A nanobody against a PqqD family protein from Pseudooceanicola

A tyrosine on one of the target's helices lies against the second binding loop of the starting nanobody. Around it are hydrophobic helical side chains and, to one side, a cluster of charged and polar residues. The target is a PqqD family protein from Pseudooceanicola, possibly a single domain of it.

Target sequence: MPYARSVAGYDLEAHSGGLILRARSGSTEHRLDRVSGLVYTFCDGRTSNCEIAGYLAMILGDAAPGPREMDRIITRLSLLGLVEVQPSASAA

Starting nanobody: QVQLVESGGGLVQPGGSLRLSCAASRSLSSFVRMGWYRQAPGKERESVASHLILDRTRYADSVKGRFTISRDNAKNTVYLQMNSLKPEDTAVYYCTTLDLETLERSWGQGTQVTVSS

Every structure here is computed, and every effect on binding is a prediction, with nothing measured. Residues are numbered sequentially along each chain, without an antibody numbering scheme. Each step mutates the binder and is compared with the parent sequence, the best design up to that point.

At the start, the binder's CDR1 reaches target T41 and I59. CDR2 covers target Y55, the central tyrosine, and extends to D44, R46, T47 and E51. CDR3 meets target R34 and a patch formed by G18, L19, G37 and L38.

The first step is L100S in CDR3. The leucine packs against target I59, and its backbone hydrogen bonds to target R34. Predicted binding increases. Serine keeps the backbone bond and gives up the packing, which suggests that the main chain does the useful work here and a small polar side chain is easier to accommodate. L100S enters the parent sequence.

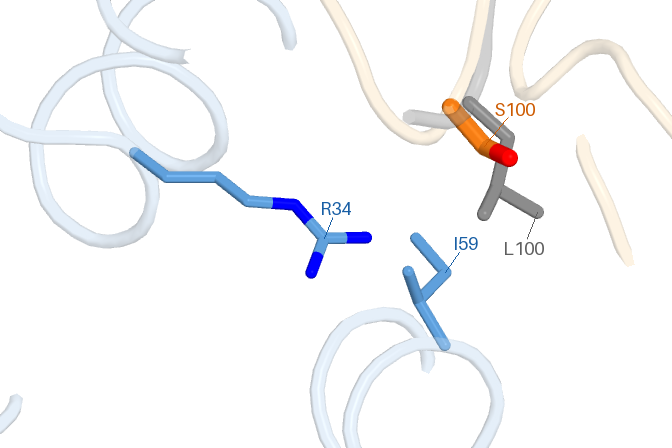
L100S beside target R34 and I59, with the old side chain in gray, the new one in orange and target residues in blue. Only one of the repeated predictions is pictured each time, with dashes for its possible hydrogen bonds; the discussion ignores those that don't recur across predictions.

Next is V32L in CDR1, where valine rests on target I59. In the predicted comparison, the parent has a large advantage. Leucine touches more of the target, reaching L38 and F42 as well as I59, but its extra bulk may keep the surrounding loops from seating well. Valine stays.

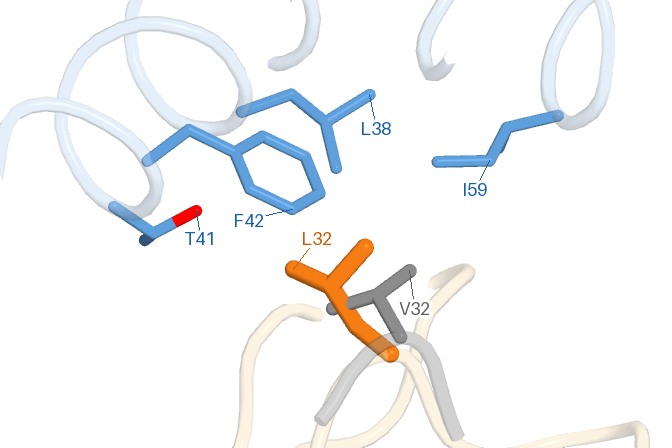
V32L with target L38, T41, F42 and I59.

Y59Q/L103S changes two loops at once. Binder Y59 in CDR2 makes a backbone hydrogen bond to target R46, and binder L103 in CDR3 covers target G18, L19, G37 and L38. Were the binder to take on both, the expected result would be a large loss of binding. The variant has no reliable docked position. Stripping a hydrophobic side chain from that patch is a plausible cause, though the two mutations cannot be separated here. Neither is kept.

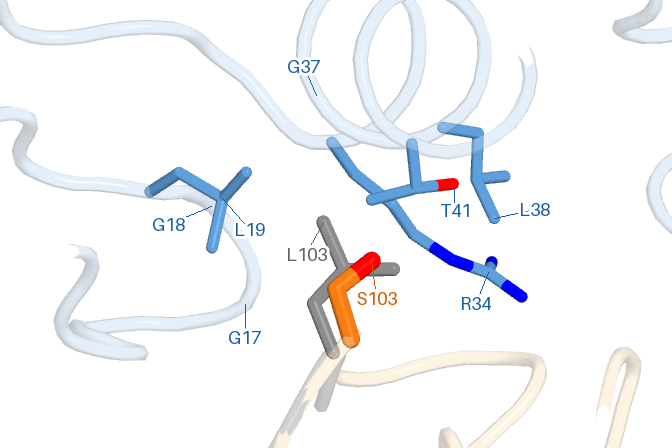
L103S, laid onto the parent's pose, with target G17, G18, L19, R34, G37, L38 and T41.

S100F replaces the CDR3 serine whose backbone bonds to target R34. When it is modeled, the complex is strongly destabilized. The binder cannot be placed with confidence, so there are no new contacts to read. A rigid ring probably needs more room than this position offers, and serine remains.

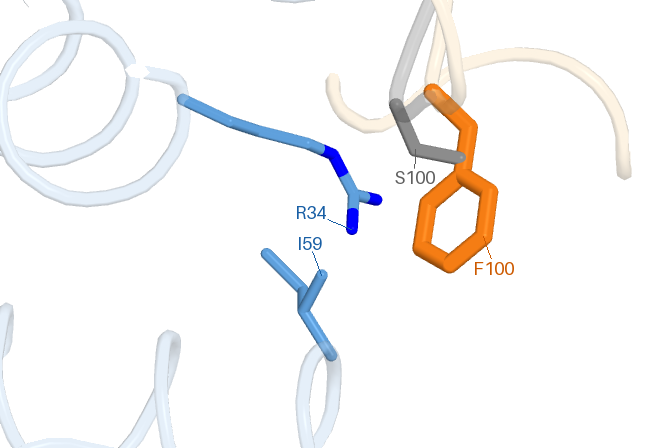
S100F near target R34 and I59.

L103I swaps the leucine over target G18, L19, G37 and L38 for its isomer. This seems to hurt predicted binding badly, and the docking becomes uncertain. Size and hydrophobicity hardly change, so shape is the likely issue. Glycines leave target backbone exposed for close packing, and isoleucine, which branches nearer its own main chain, may fit that surface less well. Leucine is retained.

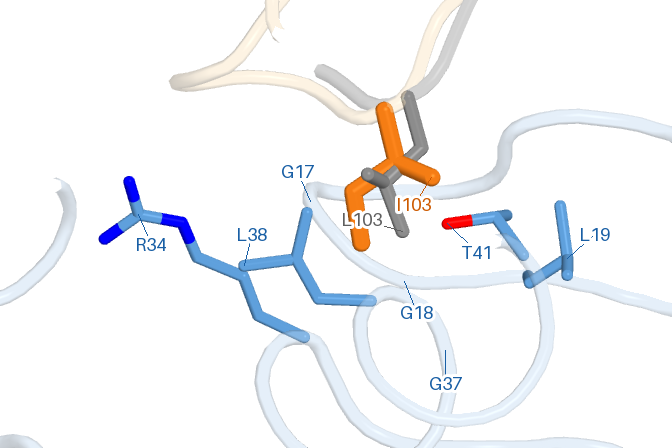
L103I with target G17, G18, L19, R34, G37, L38 and T41.

L52T alters a CDR2 leucine that only grazes target T47 and Y55 in the current parent. The mutation sharply weakens predicted binding. No trustworthy pose emerges, and such light contacts do not explain so large an effect. The leucine may support the loop's shape, and it stays.

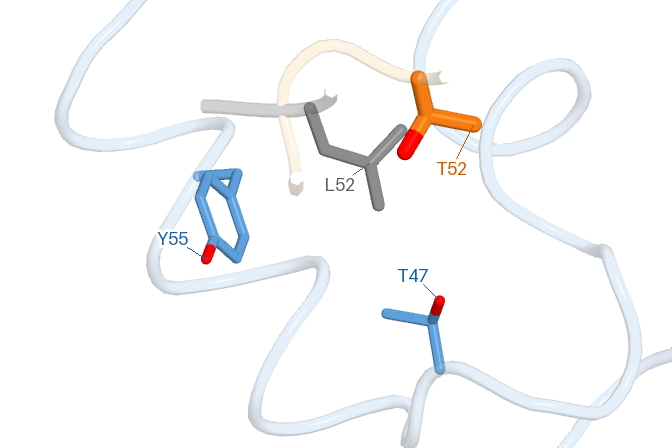
L52T beside target T47 and Y55.

Y59S changes only the CDR2 tyrosine whose backbone bonds to target R46. The computed change in binding is essentially nil. Serine just brushes R46, while binder E104 gains packing on target A14. The ring appears dispensable, which points toward L103S as the trouble in Y59Q/L103S, although glutamine is not tested alone. The parent is unchanged.

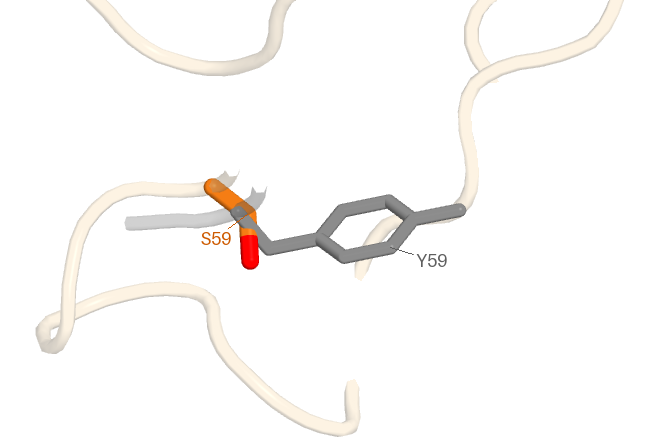
Y59S, with no target residue close enough to be drawn.

R33I/L103V pairs a CDR1 mutation with one in CDR3. Binder R33 hydrogen bonds to the backbone of target T41, and binder L103 lies on the patch around target L19 and L38. Prediction gives the parent a wide advantage. The variant finds no convincing placement. Valine branches as isoleucine does, so the result fits a need for leucine at 103, but R33I may contribute too. Both are dropped.

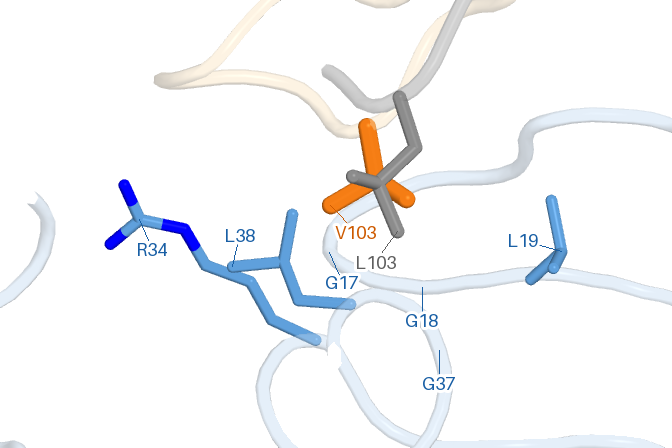
L103V with target G17, G18, L19, R34, G37 and L38.

E101Y replaces a CDR3 glutamate that, in this parent, lightly touches target G17 and R34. With tyrosine in its place, a loss of binding is expected. The new residue packs on R34 and bonds to it through the backbone, but binder Y59 loses its bond to target R46. Removing a negative charge beside an arginine may cost more than the ring repays. Glutamate stays.

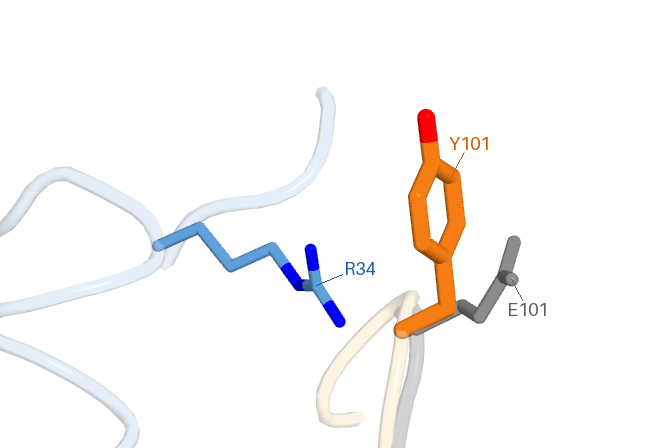
E101Y next to target R34.

R33N shortens the CDR1 side chain that bonds to the backbone of target T41. The modeled complex is about as stable as before. Asparagine makes no persistent contact with the target, so the arginine's bond seems to bring little net benefit in this parent. The mutation is not adopted.

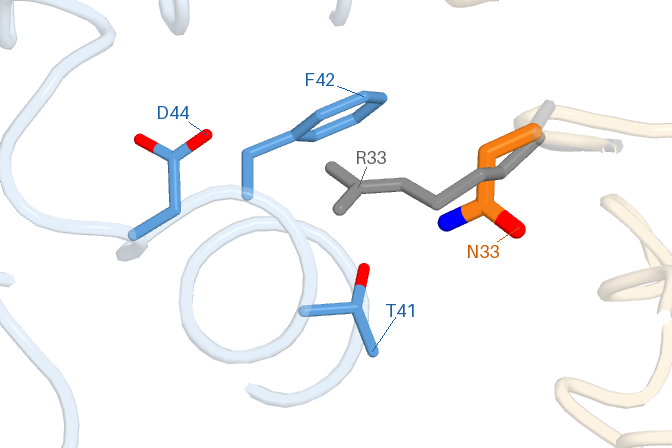
R33N with target T41, F42 and D44.

V32A/R56D shrinks one residue and reverses the charge of another. Binder V32 packs on target I59, while binder R56 in CDR2 forms a salt bridge with target E51 and lies against Y55. The pair appears to help predicted binding. Alanine now touches target F42, as do binder R33 and L52. Aspartate packs on and hydrogen bonds to target Y55, though it sits near the like charge of E51, which now pairs with binder R58. A smaller residue at 32 may let the binder settle toward F42, in keeping with the V32L result, but neither mutation can be credited alone. Both join the parent sequence.

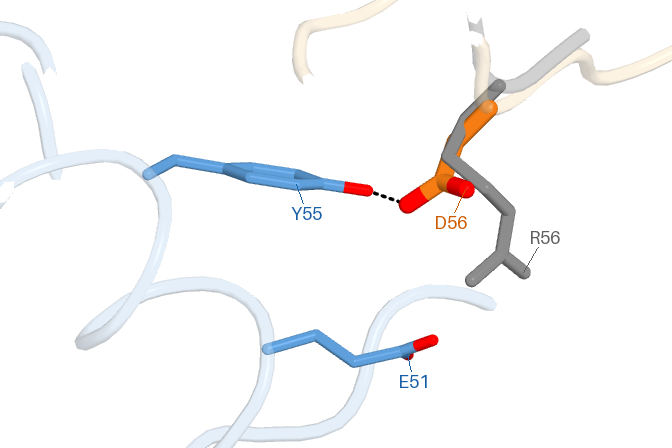
R56D beside target E51 and Y55.

R58S replaces a well-connected CDR2 arginine. It forms salt bridges with target D44 and E51, hydrogen bonds to T47 and the backbone of R46, and packs along R46. The mutation greatly weakens predicted binding. Serine keeps only a glancing contact with R46, and new packing of binder L103 on target R34 does not compensate. A short neutral side chain presumably can neither span this polar cluster nor balance its acids. Arginine is retained.

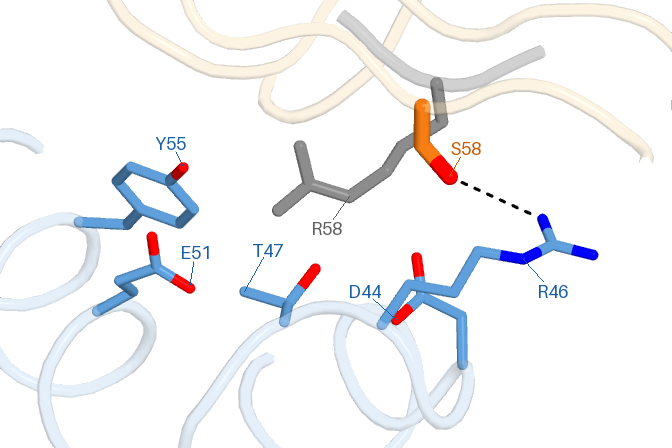
R58S with target D44, R46, T47, E51 and Y55.

E101W puts tryptophan in place of the CDR3 glutamate, whose backbone now bonds to target R34. Computed binding decreases. Tryptophan preserves that bond and packs on R34, while binder R33 loses contact with target F42. As with tyrosine, an aromatic ring seems a poor trade for the acid here, so the parent stands.

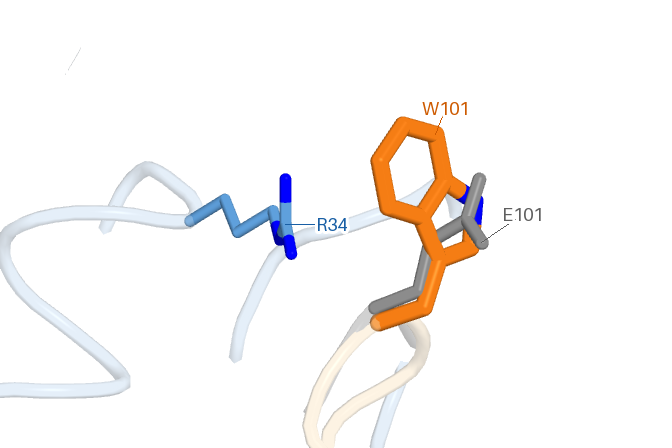
E101W next to target R34.

L98I changes a CDR3 leucine that packs on target T41. Against the parent, the predicted advantage goes to the variant. Isoleucine still packs on T41, and binder I53 gains contact with target F42. The different branching may shift the neighboring loops into a closer fit. The same swap is costly at 103, so its value evidently depends on the local surface. L98I is carried forward.

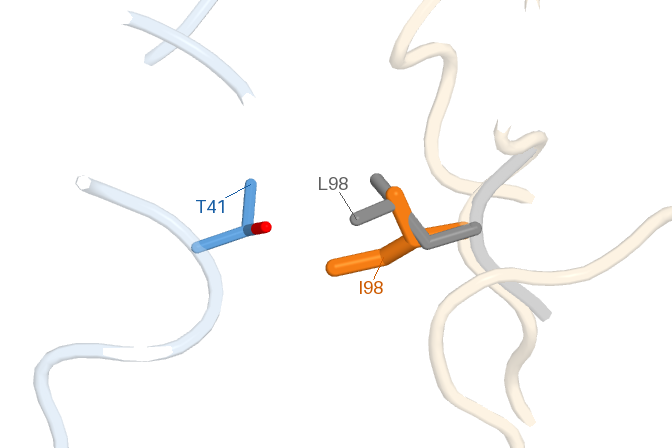
L98I against target T41.

L54Q makes a polar residue of the CDR2 leucine lying on target Y55 and M58. Were the binder to adopt it, no real change in binding would be expected. Glutamine keeps the M58 contact and loses the one with Y55. This position may be exposed enough to accept either chemistry. Leucine remains.

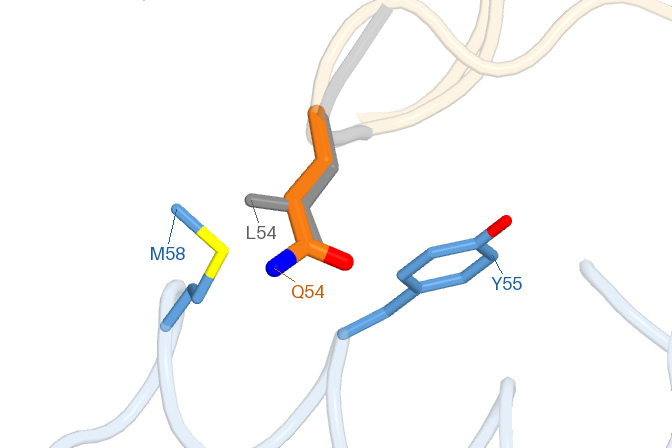
L54Q with target Y55 and M58.

S100Y returns to the CDR3 serine and its backbone bond to target R34. In the model, the complex is heavily destabilized. Tyrosine keeps the bond and reaches target I59, but binder R33 and I53 both lose their packing on target F42. Bulk here probably props the interface open, a reading that also fits the leucine and phenylalanine results. Serine stays.

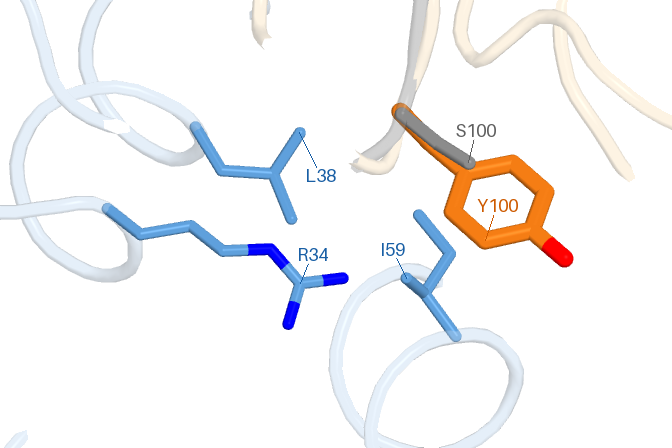
S100Y with target R34, L38 and I59.

R33W replaces a CDR1 arginine that by now bonds to the backbone of target T41, packs on F42 and forms a salt bridge with D44. The mutation looks harmful to predicted binding. Tryptophan holds no steady target contact, and binder I53 comes off target F42. Since asparagine is tolerated in an earlier parent without such contacts, the ring's bulk may matter as well as the lost bonds. It is not kept.

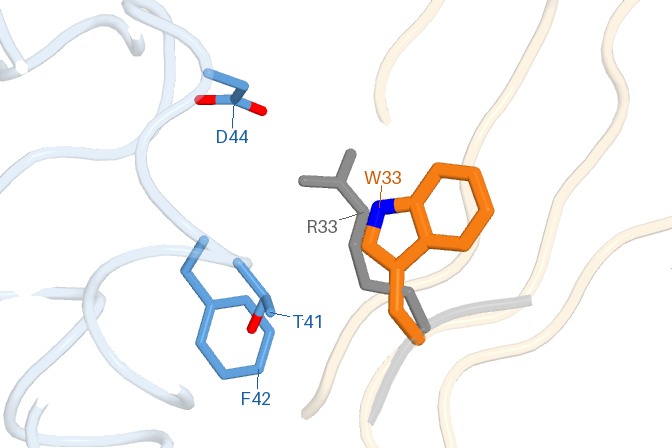
R33W near target T41, F42 and D44.

R33K exchanges that same arginine, with its contacts to target T41, F42 and D44, for the other long basic residue. It improves predicted binding. Lysine keeps only the bond to the T41 backbone. Binder A32 also loses its packing on target F42, and framework residue D61 loses a salt bridge with target R46. These contacts do not explain the gain, though a slimmer side chain may simply fit more easily. R33K enters the parent sequence.

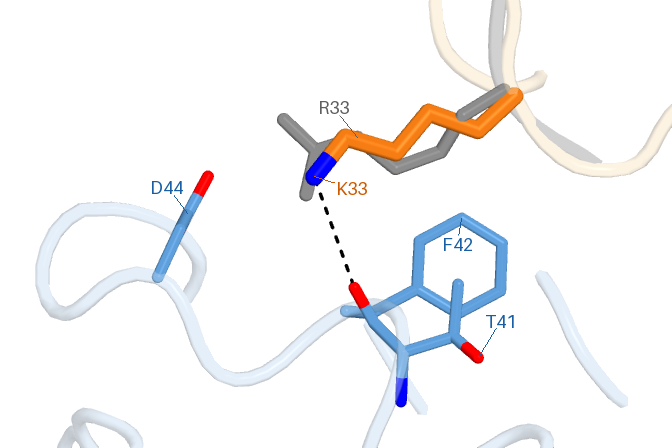
R33K near target T41, F42 and D44.

The best design overall carries V32A/R33K/R56D/L98I/L100S. It is predicted to bind far better than the starting nanobody, and its interface is modeled with confidence.

Final sequence: QVQLVESGGGLVQPGGSLRLSCAASRSLSSFAKMGWYRQAPGKERESVASHLILDDTRYADSVKGRFTISRDNAKNTVYLQMNSLKPEDTAVYYCTTIDSETLERSWGQGTQVTVSS

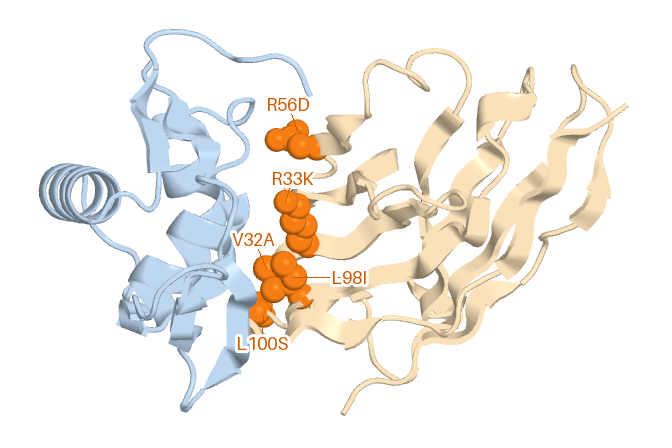
The whole final complex, with the target in pale blue, the binder in pale orange and side chains that differ from the start as orange spheres.

For this target, the predictions favor a binder that holds three areas. On the hydrophobic helical face, binder L52, I53 and L54 together cover target F42, Y55, M58 and I59, with leucine preferred over threonine at 52 and glutamine tolerated at 54. At the polar cluster around target D44, R46 and T47, the long, positive arginine at binder 58 appears essential, whereas 59 can be small. At the patch of target G18, L19, G37 and L38, binder 103 is best left as leucine, since even its isomer is strongly disfavored.

Around these anchors, the predictions favor isoleucine at binder 98 and a slim lysine at 33, both meeting target T41. Near target R34, they favor a small serine at binder 100 and glutamate at 101, which forms a salt bridge with that arginine in the final model. Alanine at 32 and aspartate at 56 are supported only as a pair. What they disfavor most consistently is added bulk: leucine at 32, tryptophan at 33, and aromatic rings at 100 or 101, even where the larger side chain touches more of the target.